The binder covers a patch on a thioredoxin family protein from Bacillaceae, where a helical stretch lies beside a loop with an exposed phenylalanine between two arginines. All structures and binding effects here come from computation rather than measurement.

Target sequence: MSIHNIHTTSDLNEFVEKHHVALVYLSKENCSVCHALWPKVEEQLIHYPFISTAYVHLDDAEAVPSQYEVFTVPTILIFVKGREWYRASRFIRMEELQRQFEQLKKA

Starting minibinder: WDYFYYEEYYAYGSPRAFRRFLRRFLRELRRRGYRGEAYYYLLRLYRKIERGEYSEEDLEEAYLLVYLIVNN

Predicted starting complex, target first:
């Protein structure tokens, strides 16, 4: 599993269109919750190698929030064939996220 | 622990009451041997709050870290 570090809106748009199942993790450098949650997400993703994962550094990608209608961090978006499948913000439960990953196995 | 009360401390309590809750919560985490990254971020925020050097955003971040620990 490789994590794509994304610093521009253009690269995010390309990532979402290129990958069959794409998870997008939206973060800011000054977001302790983002940094505390990420290791838990990363650990789960090890078990789902078919999910292509982008870590988006919003400090560098100012147009992303408006284009993807993201108002808070951390936010997780999941796209399937370029279409939004799922999103979660702020109050993220790993058990719910894992259920989404399991559903995506059968997609 | 009494994790369902943390919402009440944050929503209805004073910043001082929330600070006292955070101190007890961090102590309980230590007693349980919790050493996740969220613990260390919360401890640093708690120290900032204890010194009176905090914003409303710091309080919200501390609350979200508590939520993350309790629910994950």
């Amino acid at each position: 599993m490789s994590i794509h570090n994304i610093h521009t809106t253009s690269d995010l748009n390309e990532f979402v269109e290129k990958h069959h199942v794409a998870l997008v993790y939206l973060s800011k450098e000054n977001c302790s919750v983002c940094h505390a949650l990420w290791p838990k997400v990363e650990e789960q993703l090890i078990h789902y190698p078919f999910i292509s994962t982008a870590y988006v550094h919003l400090d560098d990608a100012e147009a992303v929030p408006s284009q993807y209608e993201v108002f808070t961090v951390p936010t997780i978006l999941i796209f399937v064939k370029g279409r939004e499948w799922y999103r979660a913000s702020r109050f993220i439960r790993m058990e719910e996220l894992q259920r989404q990953f399991e559903q995506l196995k059968k997609a | 622990w009494d994790y369902f009360y943390y919402e009440e401390y944050y929503a209805y309590g004073s910043p001082r009451a929330f600070r006292r809750f955070l101190r007890r919560f961090l102590r309980e985490l230590r007693r349980r041997g919790y050493r996740g990254e969220a613990y260390y971020y919360l401890l640093r925020l708690y120290r900032k709050i204890e010194r009176g050097e905090y914003s409303e955003e710091d309080l919200e971040e501390a609350y979200l870290l508590v939520y993350l620990i309790v629910n994950n």

Each mutant alters the binder and is compared with the working design, the best so far, which stays in place unless a substitution is carried forward.

## Mutant 1

Q: In helix 3, Ala38 grazes target Ala36; in helix 4, Asn71 hydrogen-bonds to target Arg93. True or false: Ala38→Arg + Asn71→Asp leaves predicted binding about equal?

A: False; it is far worse, with no reliable pose. Arginine may crowd the interface, or aspartate may suit its site poorly, but the effects cannot be separated.

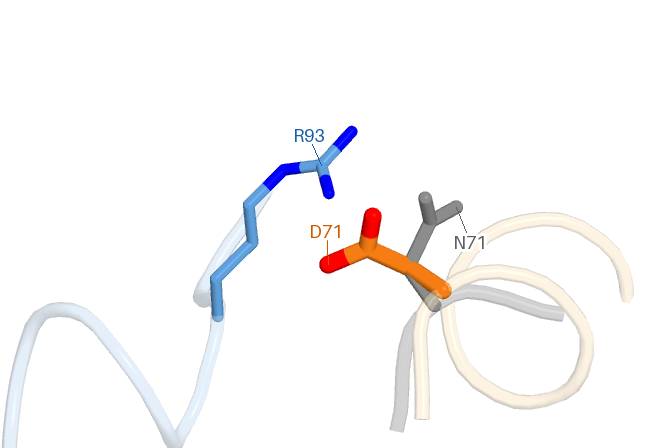
Asn71→Asp near target Arg93, overlaid on the earlier design's pose, with the old side chain gray, the new orange and target residues blue. Throughout, dashed lines are the polar contacts of just the one model drawn; the discussion ignores those that don't recur across predictions.

## Mutant 2

Q: The binder's last residue, Asn72, rests against target Lys40 and Met94 and hydrogen-bonds to the backbone of Ile92 and Met94. Does Asn72→Asp leave predicted binding intact?

A: No, it is severely impaired, and the binder cannot be placed confidently. Aspartate keeps the shape but probably misses the amide's ability to donate hydrogen bonds.

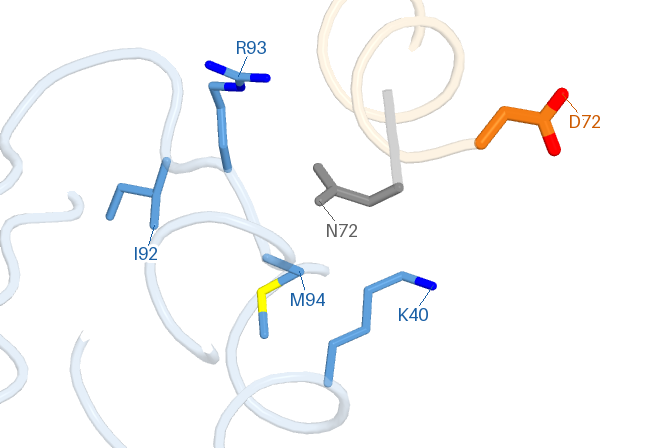
Asn72→Asp with target Lys40, Ile92, Arg93 and Met94.

## Mutant 3

Q: In helix 4, Leu65 contacts target Ser32 and Val33, and Tyr67 contacts target Phe91. Which way, if any, does Leu65→Ile + Tyr67→His move predicted binding?

A: Sharply downward, leaving the pose uncertain. Isoleucine branches closer to the backbone and histidine offers a smaller, more polar ring; either could spoil the packing.

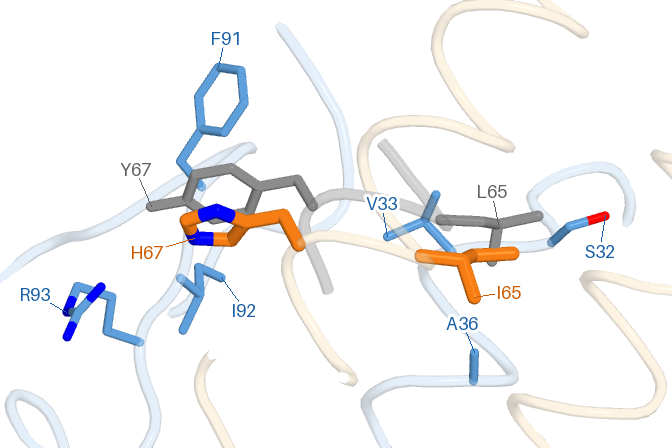
Leu65→Ile + Tyr67→His with target Ser32, Val33 and Phe91 among the surrounding residues.

## Mutant 4

Q: Asn72 hydrogen-bonds to the target's backbone at Ile92 and Met94. Is predicted binding gained or reduced with Asn72→Phe?

A: Reduced, and no dependable pose emerges. Like aspartate, phenylalanine has no side-chain hydrogen-bond donor, which again suggests that the amide matters.

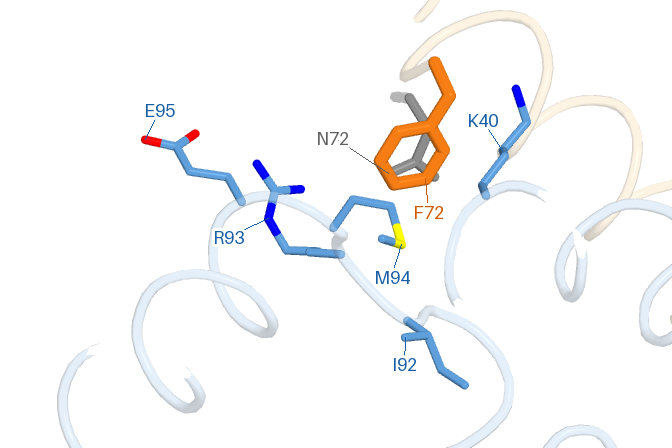
Asn72→Phe with target Lys40 and Ile92 through Glu95.

## Mutant 5

Q: Leu68, in helix 4, lies against target Ala36, Leu37 and Lys40. True or false: Leu68→Ile leaves predicted binding about equal?

A: True. Isoleucine keeps Leu37 and Lys40 and trades Ala36 for Val33, while binder Glu61 and Leu65 each lose a contact with target Ser32. Equal hydrophobic bulk seems to suffice.

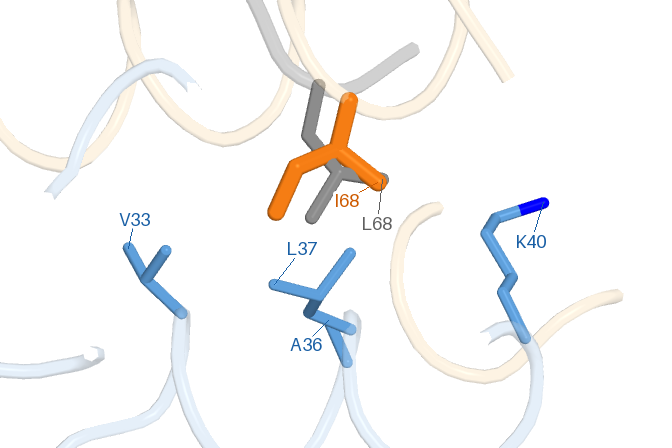
Leu68→Ile with target Val33, Ala36, Leu37 and Lys40.

## Mutant 6

Q: Glu61, in helix 4, touches target Ser32 and hydrogen-bonds to both its side chain and backbone. Does Glu61→Leu leave predicted binding intact?

A: No, it falls steeply, with no convincing pose. Leucine's side chain cannot accept hydrogen bonds, so a polar anchor is probably lost.

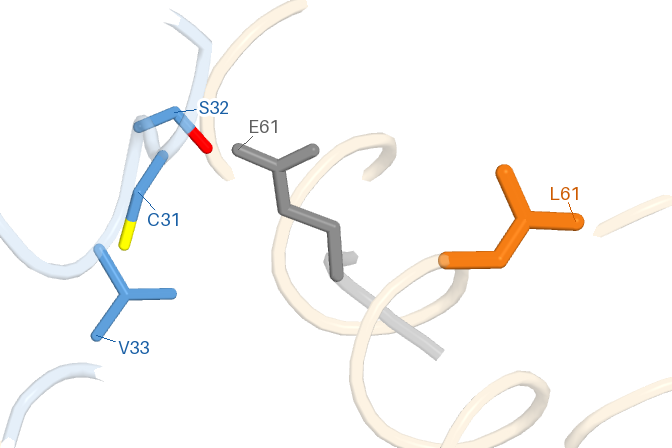
Glu61→Leu with target Cys31, Ser32 and Val33.

## Mutant 7

Q: Tyr67 leans on target Phe91. In what direction, if any, does Tyr67→Trp move predicted binding?

A: Upward. Tryptophan reaches Ile92 and Arg93 as well as Phe91, and its broader ring likely covers this loop better. Binder Glu61 also swaps its hydrogen bond with target Ser32's side chain for one with Val33's backbone. Trp67 is carried forward.

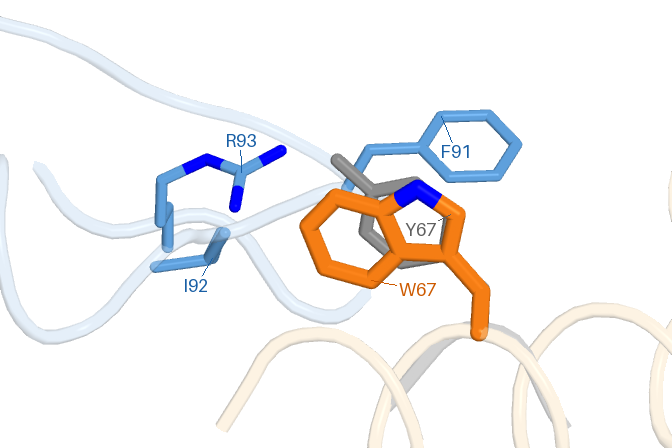
Tyr67→Trp with target Phe91, Ile92 and Arg93.

## Mutant 8

Q: In helix 4, Leu64 touches target Val33 and Phe91, while Trp67 spans target Phe91 to Arg93. Is predicted binding gained or reduced with Leu64→Gln + Trp67→Phe?

A: Neither; it is about unchanged. Both new residues keep the same partners, though binder Glu61 trades its backbone bonds and packing for a bond to target Ser32's side chain. Glutamine's methylenes and phenylalanine's ring may be adequate stand-ins, at least together.

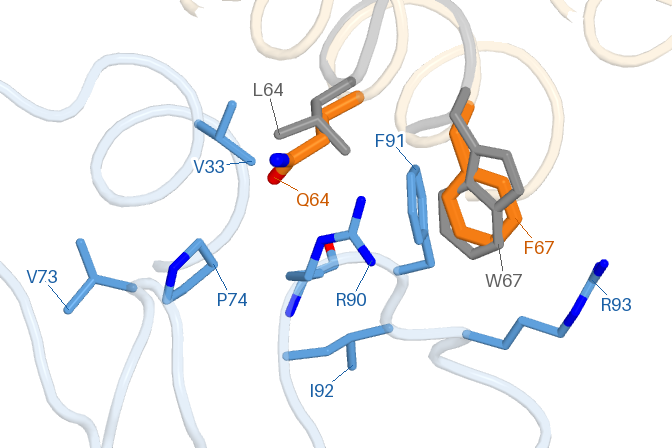
Leu64→Gln + Trp67→Phe with neighbors including target Val33, Phe91, Ile92 and Arg93.

## Mutant 9

Q: Leu68 contacts target Ala36, Leu37 and Lys40. True or false: Leu68→Val leaves predicted binding about equal?

A: False; it is worse. Valine retains only Lys40, and binder Glu61 shifts a hydrogen bond from target Val33 to Ser32. Since isoleucine is tolerated, lost bulk is a likelier cause than branching.

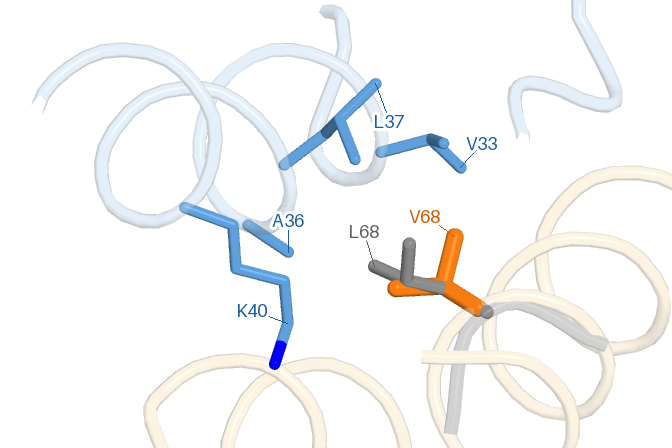
Leu68→Val with target Val33, Ala36, Leu37 and Lys40.

## Mutant 10

Q: Glu37, in helix 3, only brushes target His35 and Pro39. Does Glu37→Phe leave predicted binding intact?

A: Yes, essentially untouched. The ring settles against target Ala36 and Pro39, but this contact, probably at the rim of the interface, brings no clear benefit.

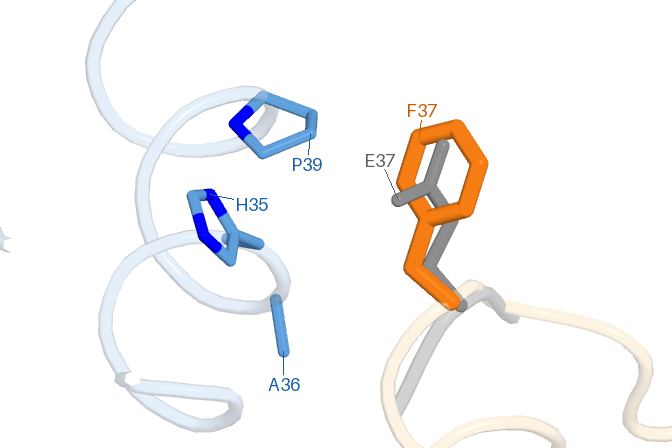
Glu37→Phe with target His35, Ala36 and Pro39.

## Mutant 11

Q: Gly36, in a binder loop, has no lasting contact with the target. Which way, if any, does Gly36→Glu move predicted binding?

A: Upward. Glutamate forms a salt bridge with target Lys40, and this charge pairing likely outweighs the loss of binder Glu61's bond to target Val33's backbone. Glu36 joins the working design.

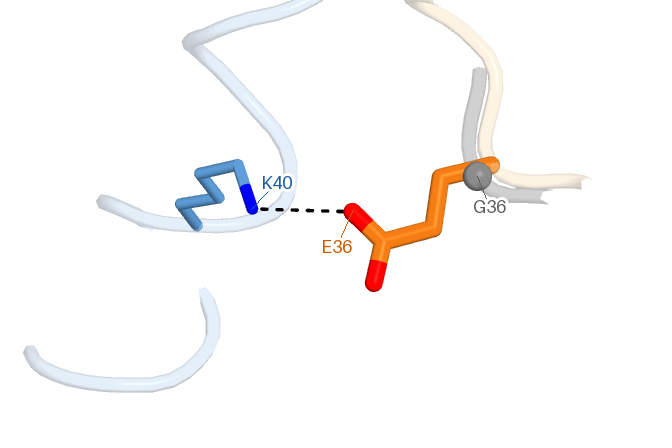
Gly36→Glu with target Lys40.

## Mutant 12

Q: Trp67 covers target Phe91, Ile92 and Arg93. Is predicted binding gained or reduced with Trp67→Met?

A: Greatly reduced. Methionine reaches only Phe91; a slim, flexible chain apparently cannot replace a flat ring.

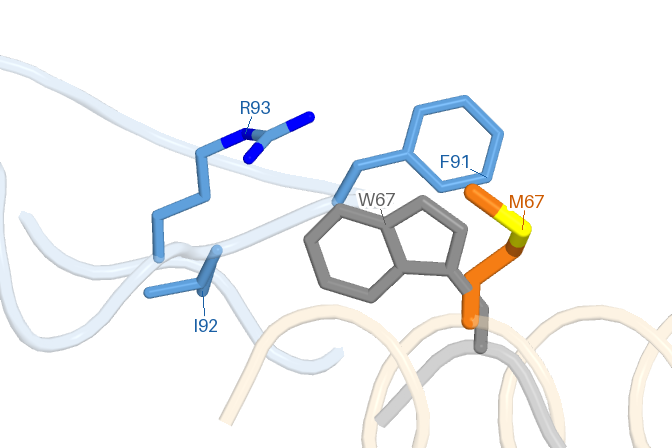
Trp67→Met with target Phe91, Ile92 and Arg93.

## Mutant 13

Q: Tyr41, in helix 3, lies against target Ser32 and His35. True or false: Tyr41→Asn leaves predicted binding about equal?

A: False; it is worse. Asparagine touches Ser32 and hydrogen-bonds to its backbone but loses His35, and binder Leu68 loses target Lys40. New contacts from binder Glu37 to target His35 and from Glu61 to Ser32 seem not to make up for the missing ring.

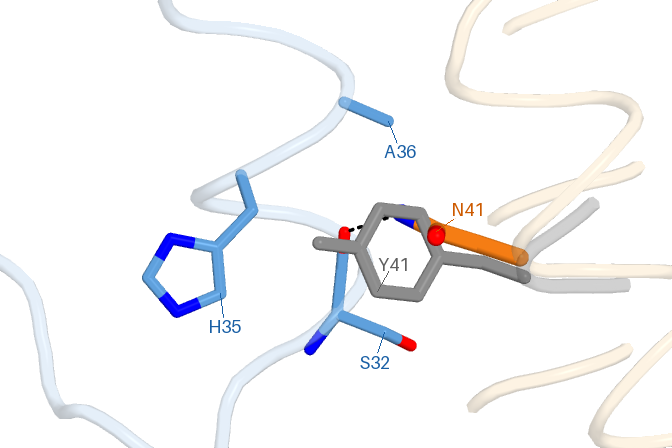
Tyr41→Asn with target Ser32, His35 and Ala36.

## Mutant 14

Q: Neither Tyr10 in helix 1 nor Leu45 in helix 3 touches the target consistently. Does Tyr10→Ile + Leu45→His leave predicted binding intact?

A: Yes, and it improves it. His45 touches and hydrogen-bonds to target Ser32, while Ile10 makes no steady contact. Binder Leu64 gains target Arg90, and Glu61 regains its bond to Val33's backbone but stops packing against Ser32. Histidine's polar ring plausibly suits the serine, though neither substitution is tested alone. Both are carried forward.

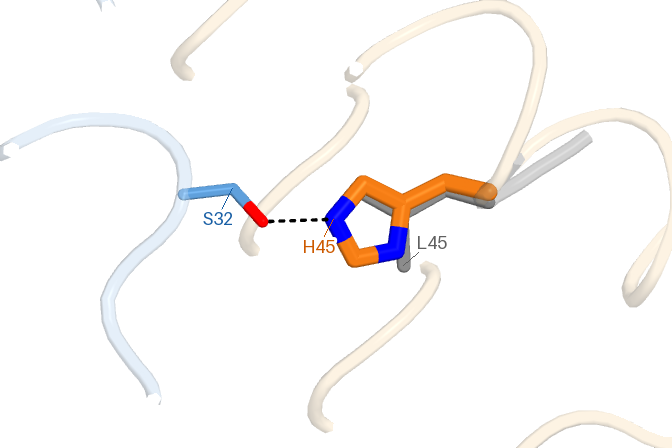
Leu45→His with target Ser32.

## Mutant 15

Q: Trp67 sits across target Phe91, Ile92 and Arg93. In what direction, if any, does Trp67→Leu move predicted binding?

A: Far downward. Leucine holds only Phe91. Binder Asn71 picks up that residue, but Tyr63 and Leu64 both lose it, and Leu64 also loses target Arg90. As with methionine, hydrophobicity without a ring seems insufficient.

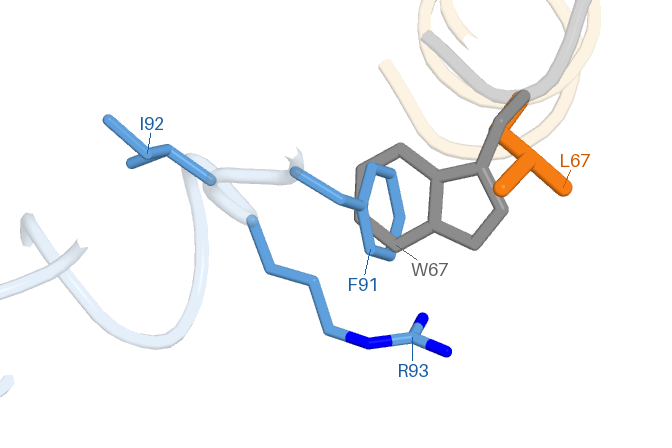
Trp67→Leu with target Phe91, Ile92 and Arg93.

## Mutant 16

Q: Leu65 contacts target Ser32 and Val33, and Asn72 bonds to the backbone of target Ile92 and Met94. Is predicted binding gained or reduced with Leu65→Phe + Asn72→Ser?

A: Heavily reduced, without a trustworthy pose. Phenylalanine may be too bulky or serine too short; this pair cannot show which.

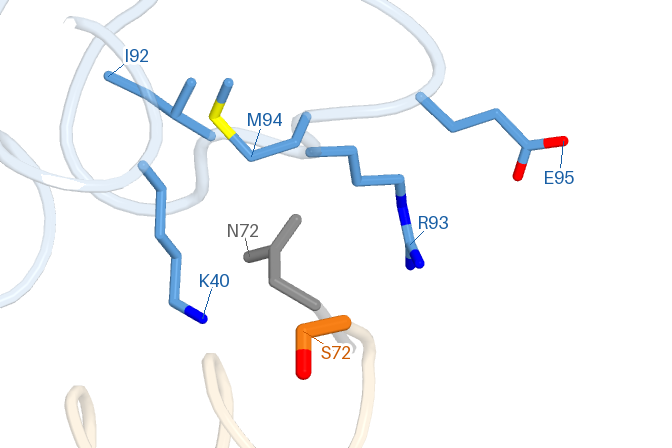
Asn72→Ser, overlaid on the earlier design's pose, with target Lys40 and Ile92 through Glu95.

## What the target wants

The best design is mutant 14, carrying Tyr10→Ile + Gly36→Glu + Leu45→His + Tyr67→Trp. It is predicted to bind far better than the start, with a confidently modelled interface.

Final sequence: WDYFYYEEYIAYGSPRAFRRFLRRFLRELRRRGYREEAYYYLLRHYRKIERGEYSEEDLEEAYLLVWLIVNN

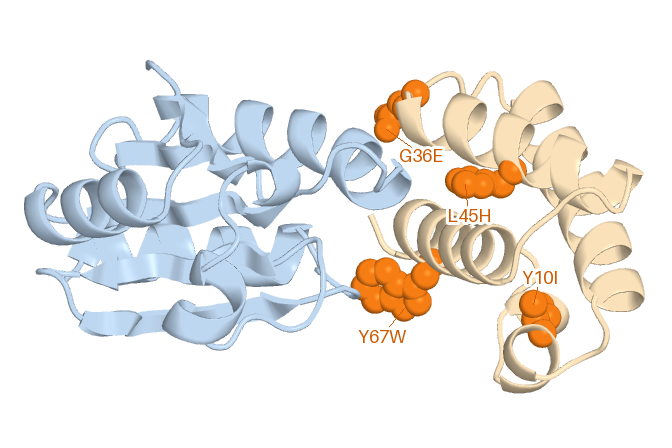
The final complex, with the target pale blue, the binder pale orange and side chains that differ from the start as orange spheres.

The predictions favor an interface centered on binder helix 4. Position 67 wants an aromatic ring against target Phe91 to Arg93: tryptophan beats tyrosine, and phenylalanine holds up when paired with Gln64. Position 68 wants a leucine-sized hydrophobe against target Leu37. Tyr63, Leu64 and Leu65 complete the packing around target Phe91 and Val33, though none is varied alone.

Around this core, the predictions favor Glu61 bonding near target Ser32, Asn72 at the backbone of target Ile92 and Met94, Glu36 opposite target Lys40, and Tyr41 against target His35. His45 at target Ser32 and Asn71 at target Arg93 also appear useful, on less direct evidence. They disfavor methionine or leucine at binder position 67, valine at 68, asparagine at 41, leucine at 61, and aspartate or phenylalanine at 72.